Scientist: The site on this thioesterase from the SAR202 cluster is mostly exposed strands, with small and greasy residues lying among charged ones. How does a nanobody cover such a surface while satisfying the polar groups it takes away from water?

The target sequence is: MNNNSDQLTRNVTPGLAGEMATIVSEKNRAPHVPVFSTPSLVALFEGASARALEGYLPPGFTSVGFEVNIRHLGPAPIGATVKATSAVSRLDGKKVYFVVEAWCGSKKIGDGTHSRALVPERFGNDKRQL

The starting nanobody is: EVQLVESGGGLVQPGGSLRLSCVGSGRTDSIIAMGWYRQAPGQEPEFLARIYGGGFTNYADSVKGRFTISRDLAKSTVYLQMDYLKPEDTAVYYCNALIYTRNKEAWGQGTQVTVSS

Colleague: That depends on which side chain meets which patch. All the structures and outcomes here are a model's predictions, plausible but unconfirmed by measurement. Numbering is sequential along each chain, with no antibody scheme.

Scientist: What do G53L and Y59F, in the binder's CDR2, do?

Colleague: Predicted affinity increases, and this mutant becomes the current lead. G53 only grazes target G15, whereas L53 also brushes P14. Position 59 keeps its faint contact with target K83, and binder I32 loses its packing against target S89. Leucine may add some nonpolar cover, but these light contacts hardly explain the gain.

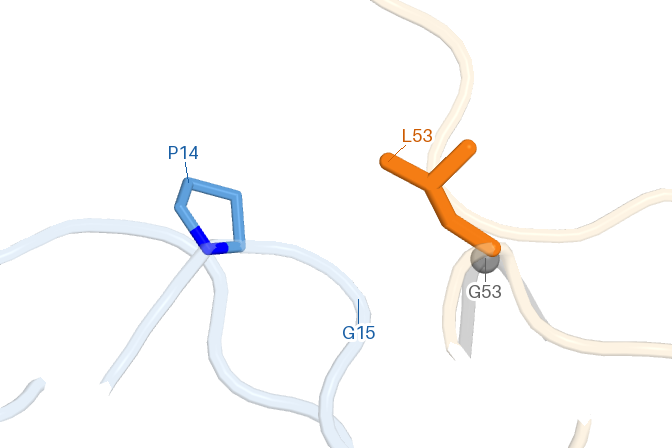
G53L beside target P14 and G15, with the old side chain gray, the new one orange and target residues blue. Each close-up shows one of several predicted models, with close polar atoms joined by dashes; the discussion ignores those that don't recur across predictions.

Scientist: And adding I32L in CDR1 with Y100K in CDR3?

Colleague: The mutant is superior by the score, so both mutations carry forward. I32 rests on target V99, while L32 spans A87, S89 and V99. Y100 lies against target S89, but K100 only skims P14, S89 and V99. Leucine's shape may fit this patch better, though the two effects cannot be separated.

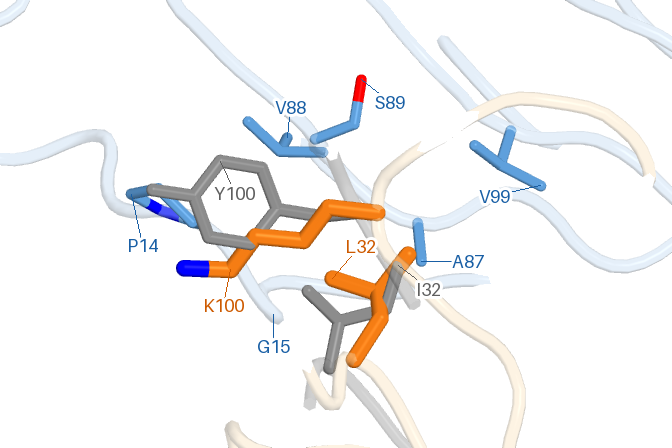
I32L and Y100K near target P14, A87, S89 and V99.

Scientist: How about Y52W and F56M in CDR2?

Colleague: Predicted affinity decreases sharply. Y52 sits on target A17 and A87 and hydrogen-bonds to T85; tryptophan, bulkier and without the hydroxyl, keeps only A87. F56 covers target A17, G18 and E19, and methionine exchanges E19 for T85. Binder framework residue F47 also loses its packing and hydrogen bonds with target S106, suggesting a wider disturbance.

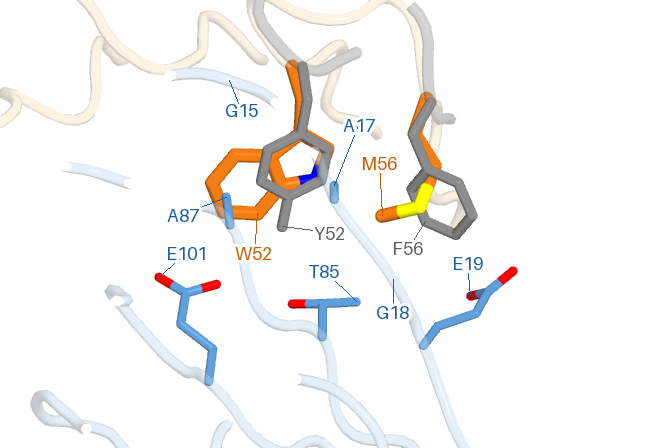
Y52W and F56M with target A17, G18, E19, T85 and A87.

Scientist: What happens with G54W and F56Y?

Colleague: They are predicted to be very harmful, and the model cannot place the binder reliably. In the current lead, the backbone of G54 hydrogen-bonds to that of target G15. A large ring could obstruct so close an approach, whereas F56Y merely adds a hydroxyl.

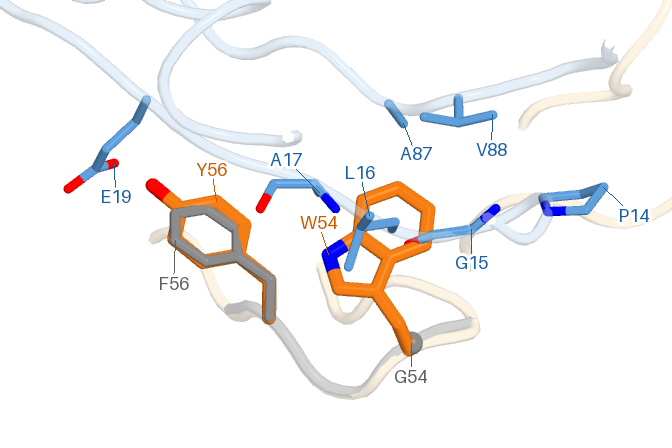
G54W and F56Y laid onto the current lead's pose, near target G15, A17 and E19.

Scientist: Take L32P with R102I, in CDR3.

Colleague: That mutant is far inferior by the score. P32 keeps target V99 but gives up A87 and S89, and neither residue at 102 has a stable partner. Elsewhere, binder Y52 gains a hydrogen bond to target E101, but contacts with target S106 thin out and binder R50 nears the like-charged target K108. Proline may reshape CDR1 and shift the binder.

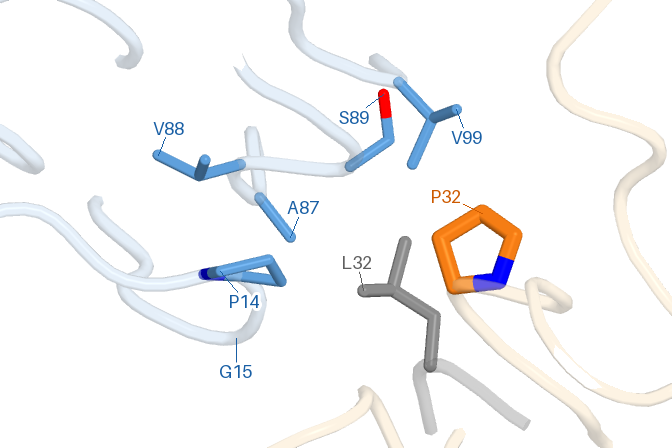
L32P facing target A87, S89 and V99.

Scientist: What about L32F with Y52G?

Colleague: Predicted affinity decreases steeply, with no dependable bound structure. Glycine removes the ring and hydroxyl that meet target A17, A87 and T85, and phenylalanine may be too large for the place L32 occupies. Either could be responsible.

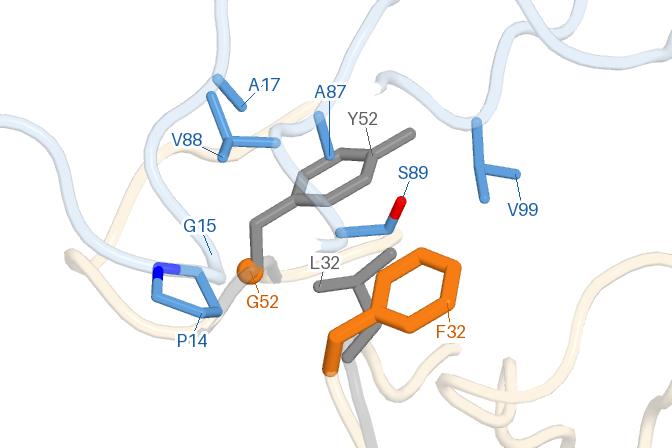
L32F and Y52G overlaid on the current lead's pose, with target A17, A87, S89 and V99.

Scientist: And L98R with R102K, both in CDR3?

Colleague: By the score this is far inferior, and its placement is uncertain. Binder L98 lies against target V99 and E101. Arginine might seem a natural partner for that glutamate, but it replaces compact nonpolar packing with a charge that is costly to bury. R102 has no lasting contact to lose.

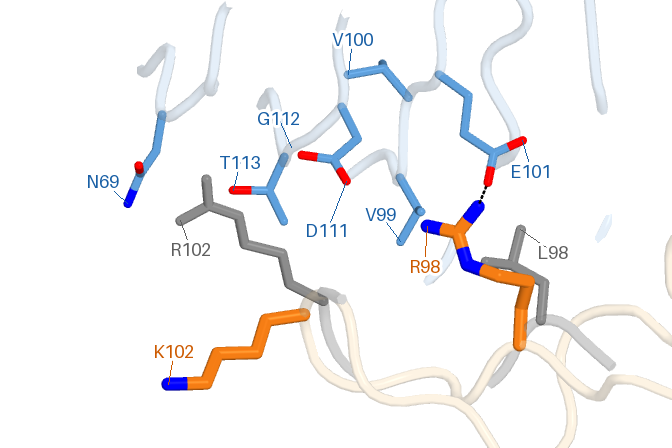
L98R and R102K near target N69, V99, E101 and T113.

Scientist: Suppose the pair is Y52V and L98N.

Colleague: It is predicted to be very harmful, again leaving no trustworthy pose. Valine has neither tyrosine's reach nor its hydroxyl for target T85, and asparagine puts a polar amide where leucine meets target V99. Both plausibly weaken the packing across the strands.

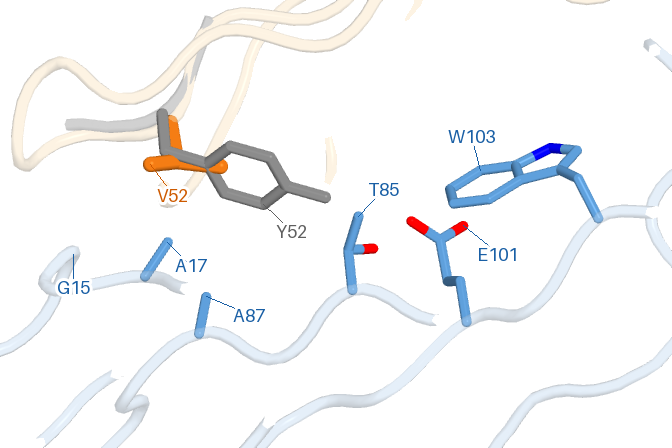
Y52V placed on the current lead's pose, beside target A17, T85 and A87.

Scientist: How does F56Y fare with R102N?

Colleague: The pair is predicted to be harmless but brings no real gain, so the current lead stays. Y56 still lies on target A17 and E19, trading its G18 packing for a hydrogen bond to E19. Position 102 remains unengaged. This tolerance points to G54W as the likelier problem in the earlier mutant containing F56Y.

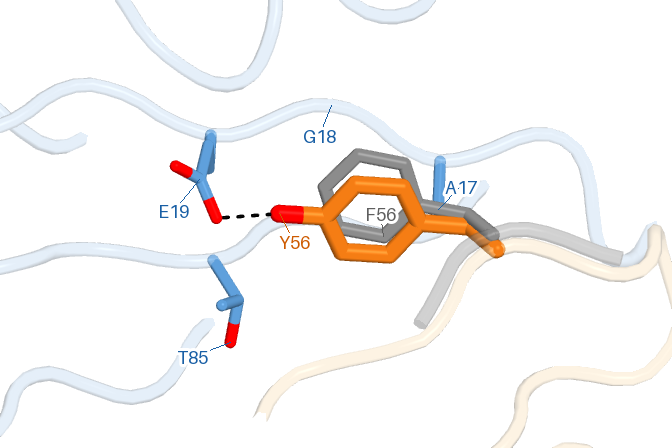
F56Y alongside target A17, G18 and E19.

Scientist: What of Y52Q with R102H?

Colleague: There is a large decrease in predicted affinity, and no convincing pose emerges. Glutamine can hydrogen-bond, but offers no flat ring to target A17 and A87. Since position 102 appears to tolerate asparagine, losing Y52 is the more probable cause.

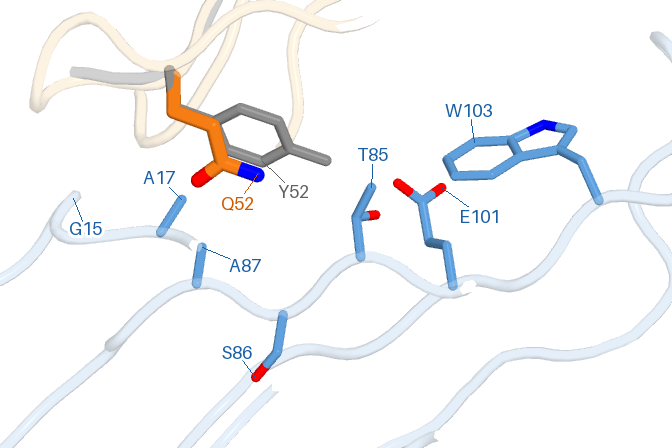
Y52Q superimposed on the current lead's pose, near target A17, T85 and A87.

Scientist: And F59Y, restoring the starting residue, with I99F in CDR3?

Colleague: Together they are predicted to be helpful, and both join the current lead. Either residue at 59 makes a backbone hydrogen bond to target K83. Binder I99 has no steady partner, while F99 lightly touches target V99, and binder L98 loses its packing on target E101. These contacts leave the improvement unexplained.

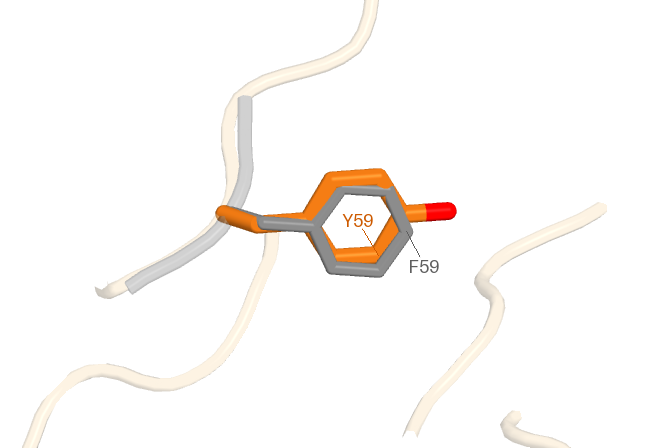
F59Y, with no target residue close enough to be drawn.

Scientist: What do L53R and N58G do in CDR2?

Colleague: They make the mutant far inferior by the score. L53 by now rests against target G15, while arginine only grazes P14 and G15. N58 hydrogen-bonds to target K83 and lies against T85, and glycine does neither. A new hydrogen bond from binder R102 to target N69 apparently cannot compensate.

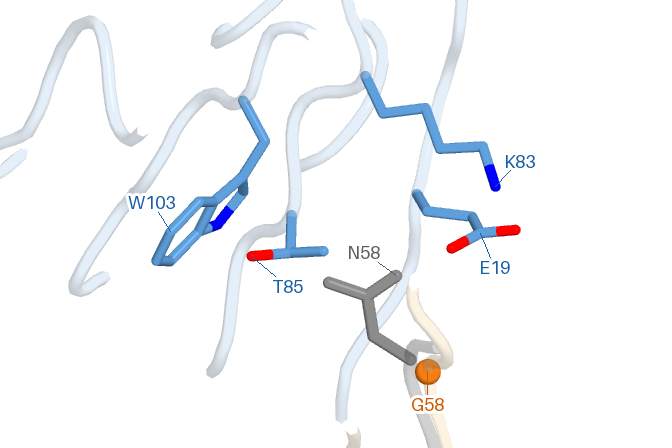
N58G near target E19, K83, T85 and W103.

Scientist: Consider R50Y in CDR2 with N103E in CDR3.

Colleague: Predicted affinity decreases greatly, and the binder's position becomes unclear. Tyrosine cannot replace the salt bridge from R50 to target E101. Binder N103 brushes target D111, so a glutamate there could be repelled. Both mutations make the binder more negative opposite acidic residues.

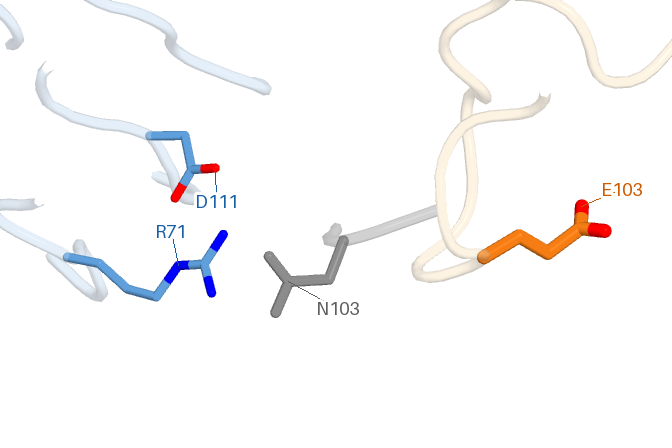
N103E laid onto the current lead's pose, with target R71 and D111.

Scientist: How about T101E and N103G in the binder's CDR3?

Colleague: This mutant is superior by the score and becomes the current lead. Binder position 101 makes no lasting contact before or after. G103 skims target V99, where N103 skims D111, and binder L98 regains its packing on target E101. Glycine may let the loop settle differently, but neither mutation can be credited alone.

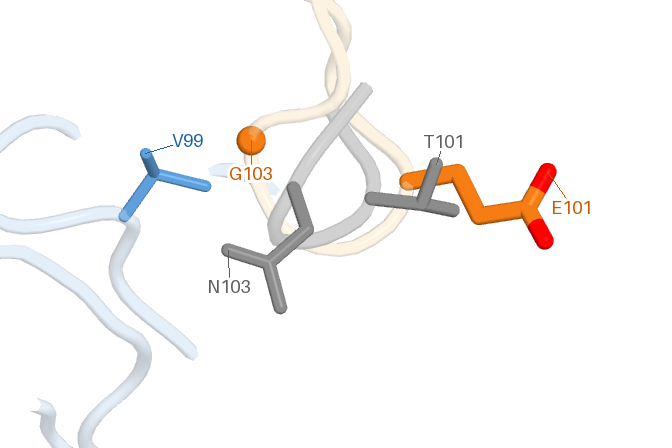
N103G and T101E near target V99, with the old binder laid onto the new pose.

Scientist: What follows from Y59M with L98R?

Colleague: The pair is predicted to be very harmful. R98 forms a salt bridge with target E101 but loses V99, and M59 drops a faint contact with target K83. Binder K100 gains packing on target P14, yet L32 leaves target V99 and F47 loses its hydrogen bonds to target S106. Both mutants containing L98R fare badly, suggesting that a charge pair cannot replace leucine's fit.

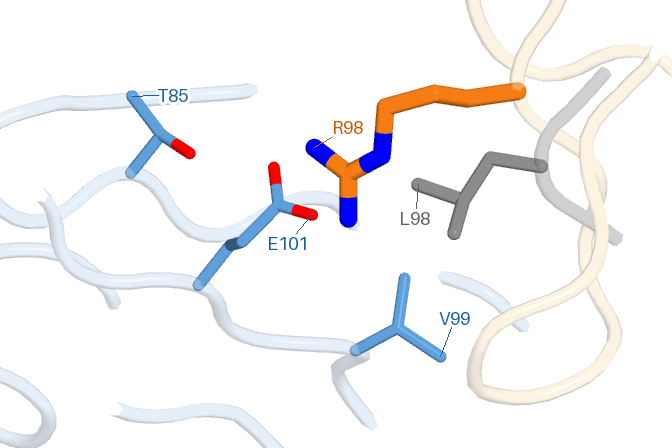
L98R beside target T85, V99 and E101.

Scientist: And L53N with F56M?

Colleague: Predicted affinity decreases. N53 only brushes target P14 and G15, losing leucine's packing. M56 keeps target A17, G18 and E19 and adds T85, so touching more residues is no guarantee of improvement. Binder L32 also swaps target A87 for P14, and F47 loses a hydrogen bond to target S106, which may contribute.

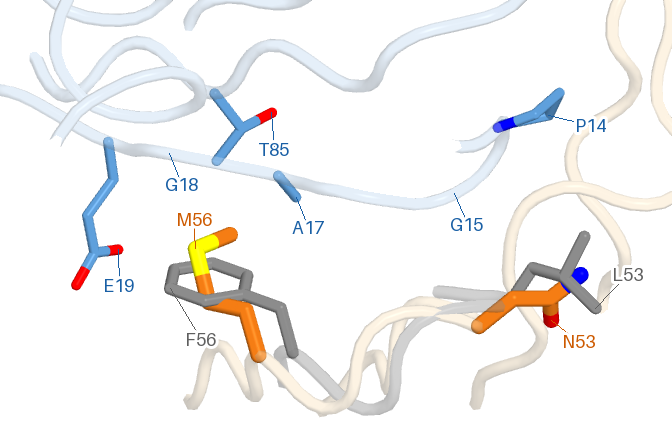
F56M and L53N with target P14, G15, A17, E19 and T85.

Scientist: What does R50H do together with Y52Q?

Colleague: The result is far inferior by the score, with no reliable pose. Histidine is shorter than arginine and mostly neutral, so it probably cannot maintain the salt bridge to target E101. Glutamine again removes the ring over target A17 and A87.

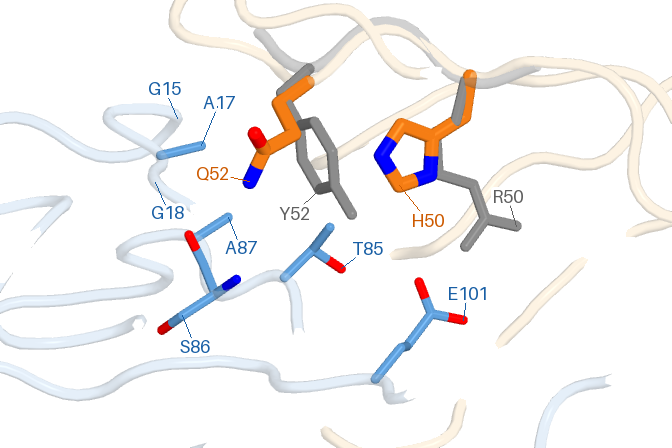
Y52Q and R50H overlaid on the current lead's pose, near target A17, T85, A87 and E101.

Scientist: And L53R with F56A?

Colleague: Predicted affinity decreases markedly. R53 makes only glancing contact with target P14 and G15, and A56 scarcely reaches A17, leaving G18 and E19 uncovered. Binder F47 also loses its hold on target S106. Reduced CDR2 packing may unsettle the wider interface.

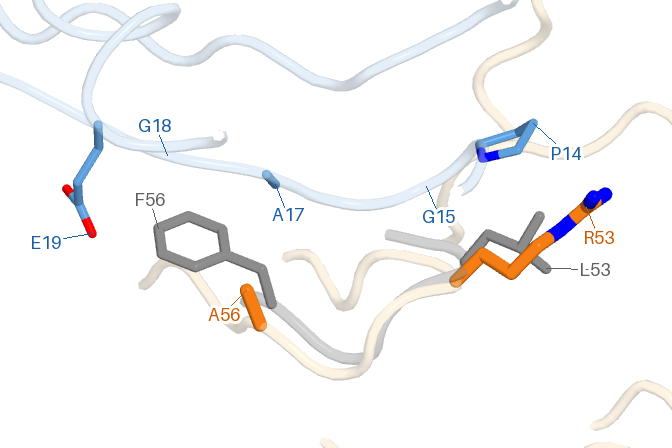
F56A and L53R facing target P14, G15, A17, G18 and E19.

Scientist: Which design comes out best overall?

Colleague: The one carrying I32L, G53L, I99F, Y100K, T101E and N103G, with position 59 back to tyrosine. It is far superior to the start by the score, and its interface is predicted with confidence.

Its sequence is: EVQLVESGGGLVQPGGSLRLSCVGSGRTDSILAMGWYRQAPGQEPEFLARIYLGGFTNYADSVKGRFTISRDLAKSTVYLQMDYLKPEDTAVYYCNALFKERGKEAWGQGTQVTVSS

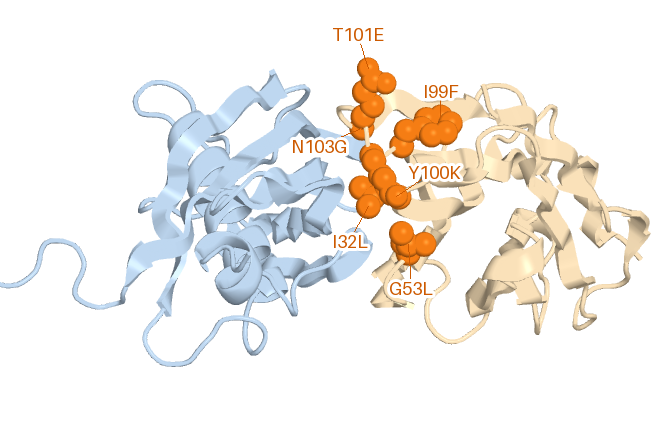
The whole final complex, with the target pale blue, the binder pale orange and side chains that differ from the start as orange spheres.

Scientist: So what does this target want from a binder?

Colleague: The predictions favor close nonpolar packing, held in register by polar contacts. In CDR2, that means tyrosine at 52 over target A17, A87 and T85, phenylalanine or tyrosine at 56 along A17 and E19, and leucine at 53 with glycine at 54 against G15. Leucines at binder positions 32 and 98 cover the patch around target V99.

Among polar contacts, they favor binder R50 paired with target E101, and binder N58 hydrogen-bonded to target K83. In the final model, binder F47 lies on target W103 and bonds through its backbone to S106, while binder E44 and E105 form salt bridges with target K107 and K108, respectively. Those three binder positions are never varied.

Because the mutations come in pairs, each preference is an inference. Still, the predictions argue against replacing the binder's R50 or Y52, adding bulk at 54, putting proline at 32, stripping the side chain from 56 or 58, or exchanging the leucines at 53 and 98 for polar or charged residues, even when a salt bridge is within reach.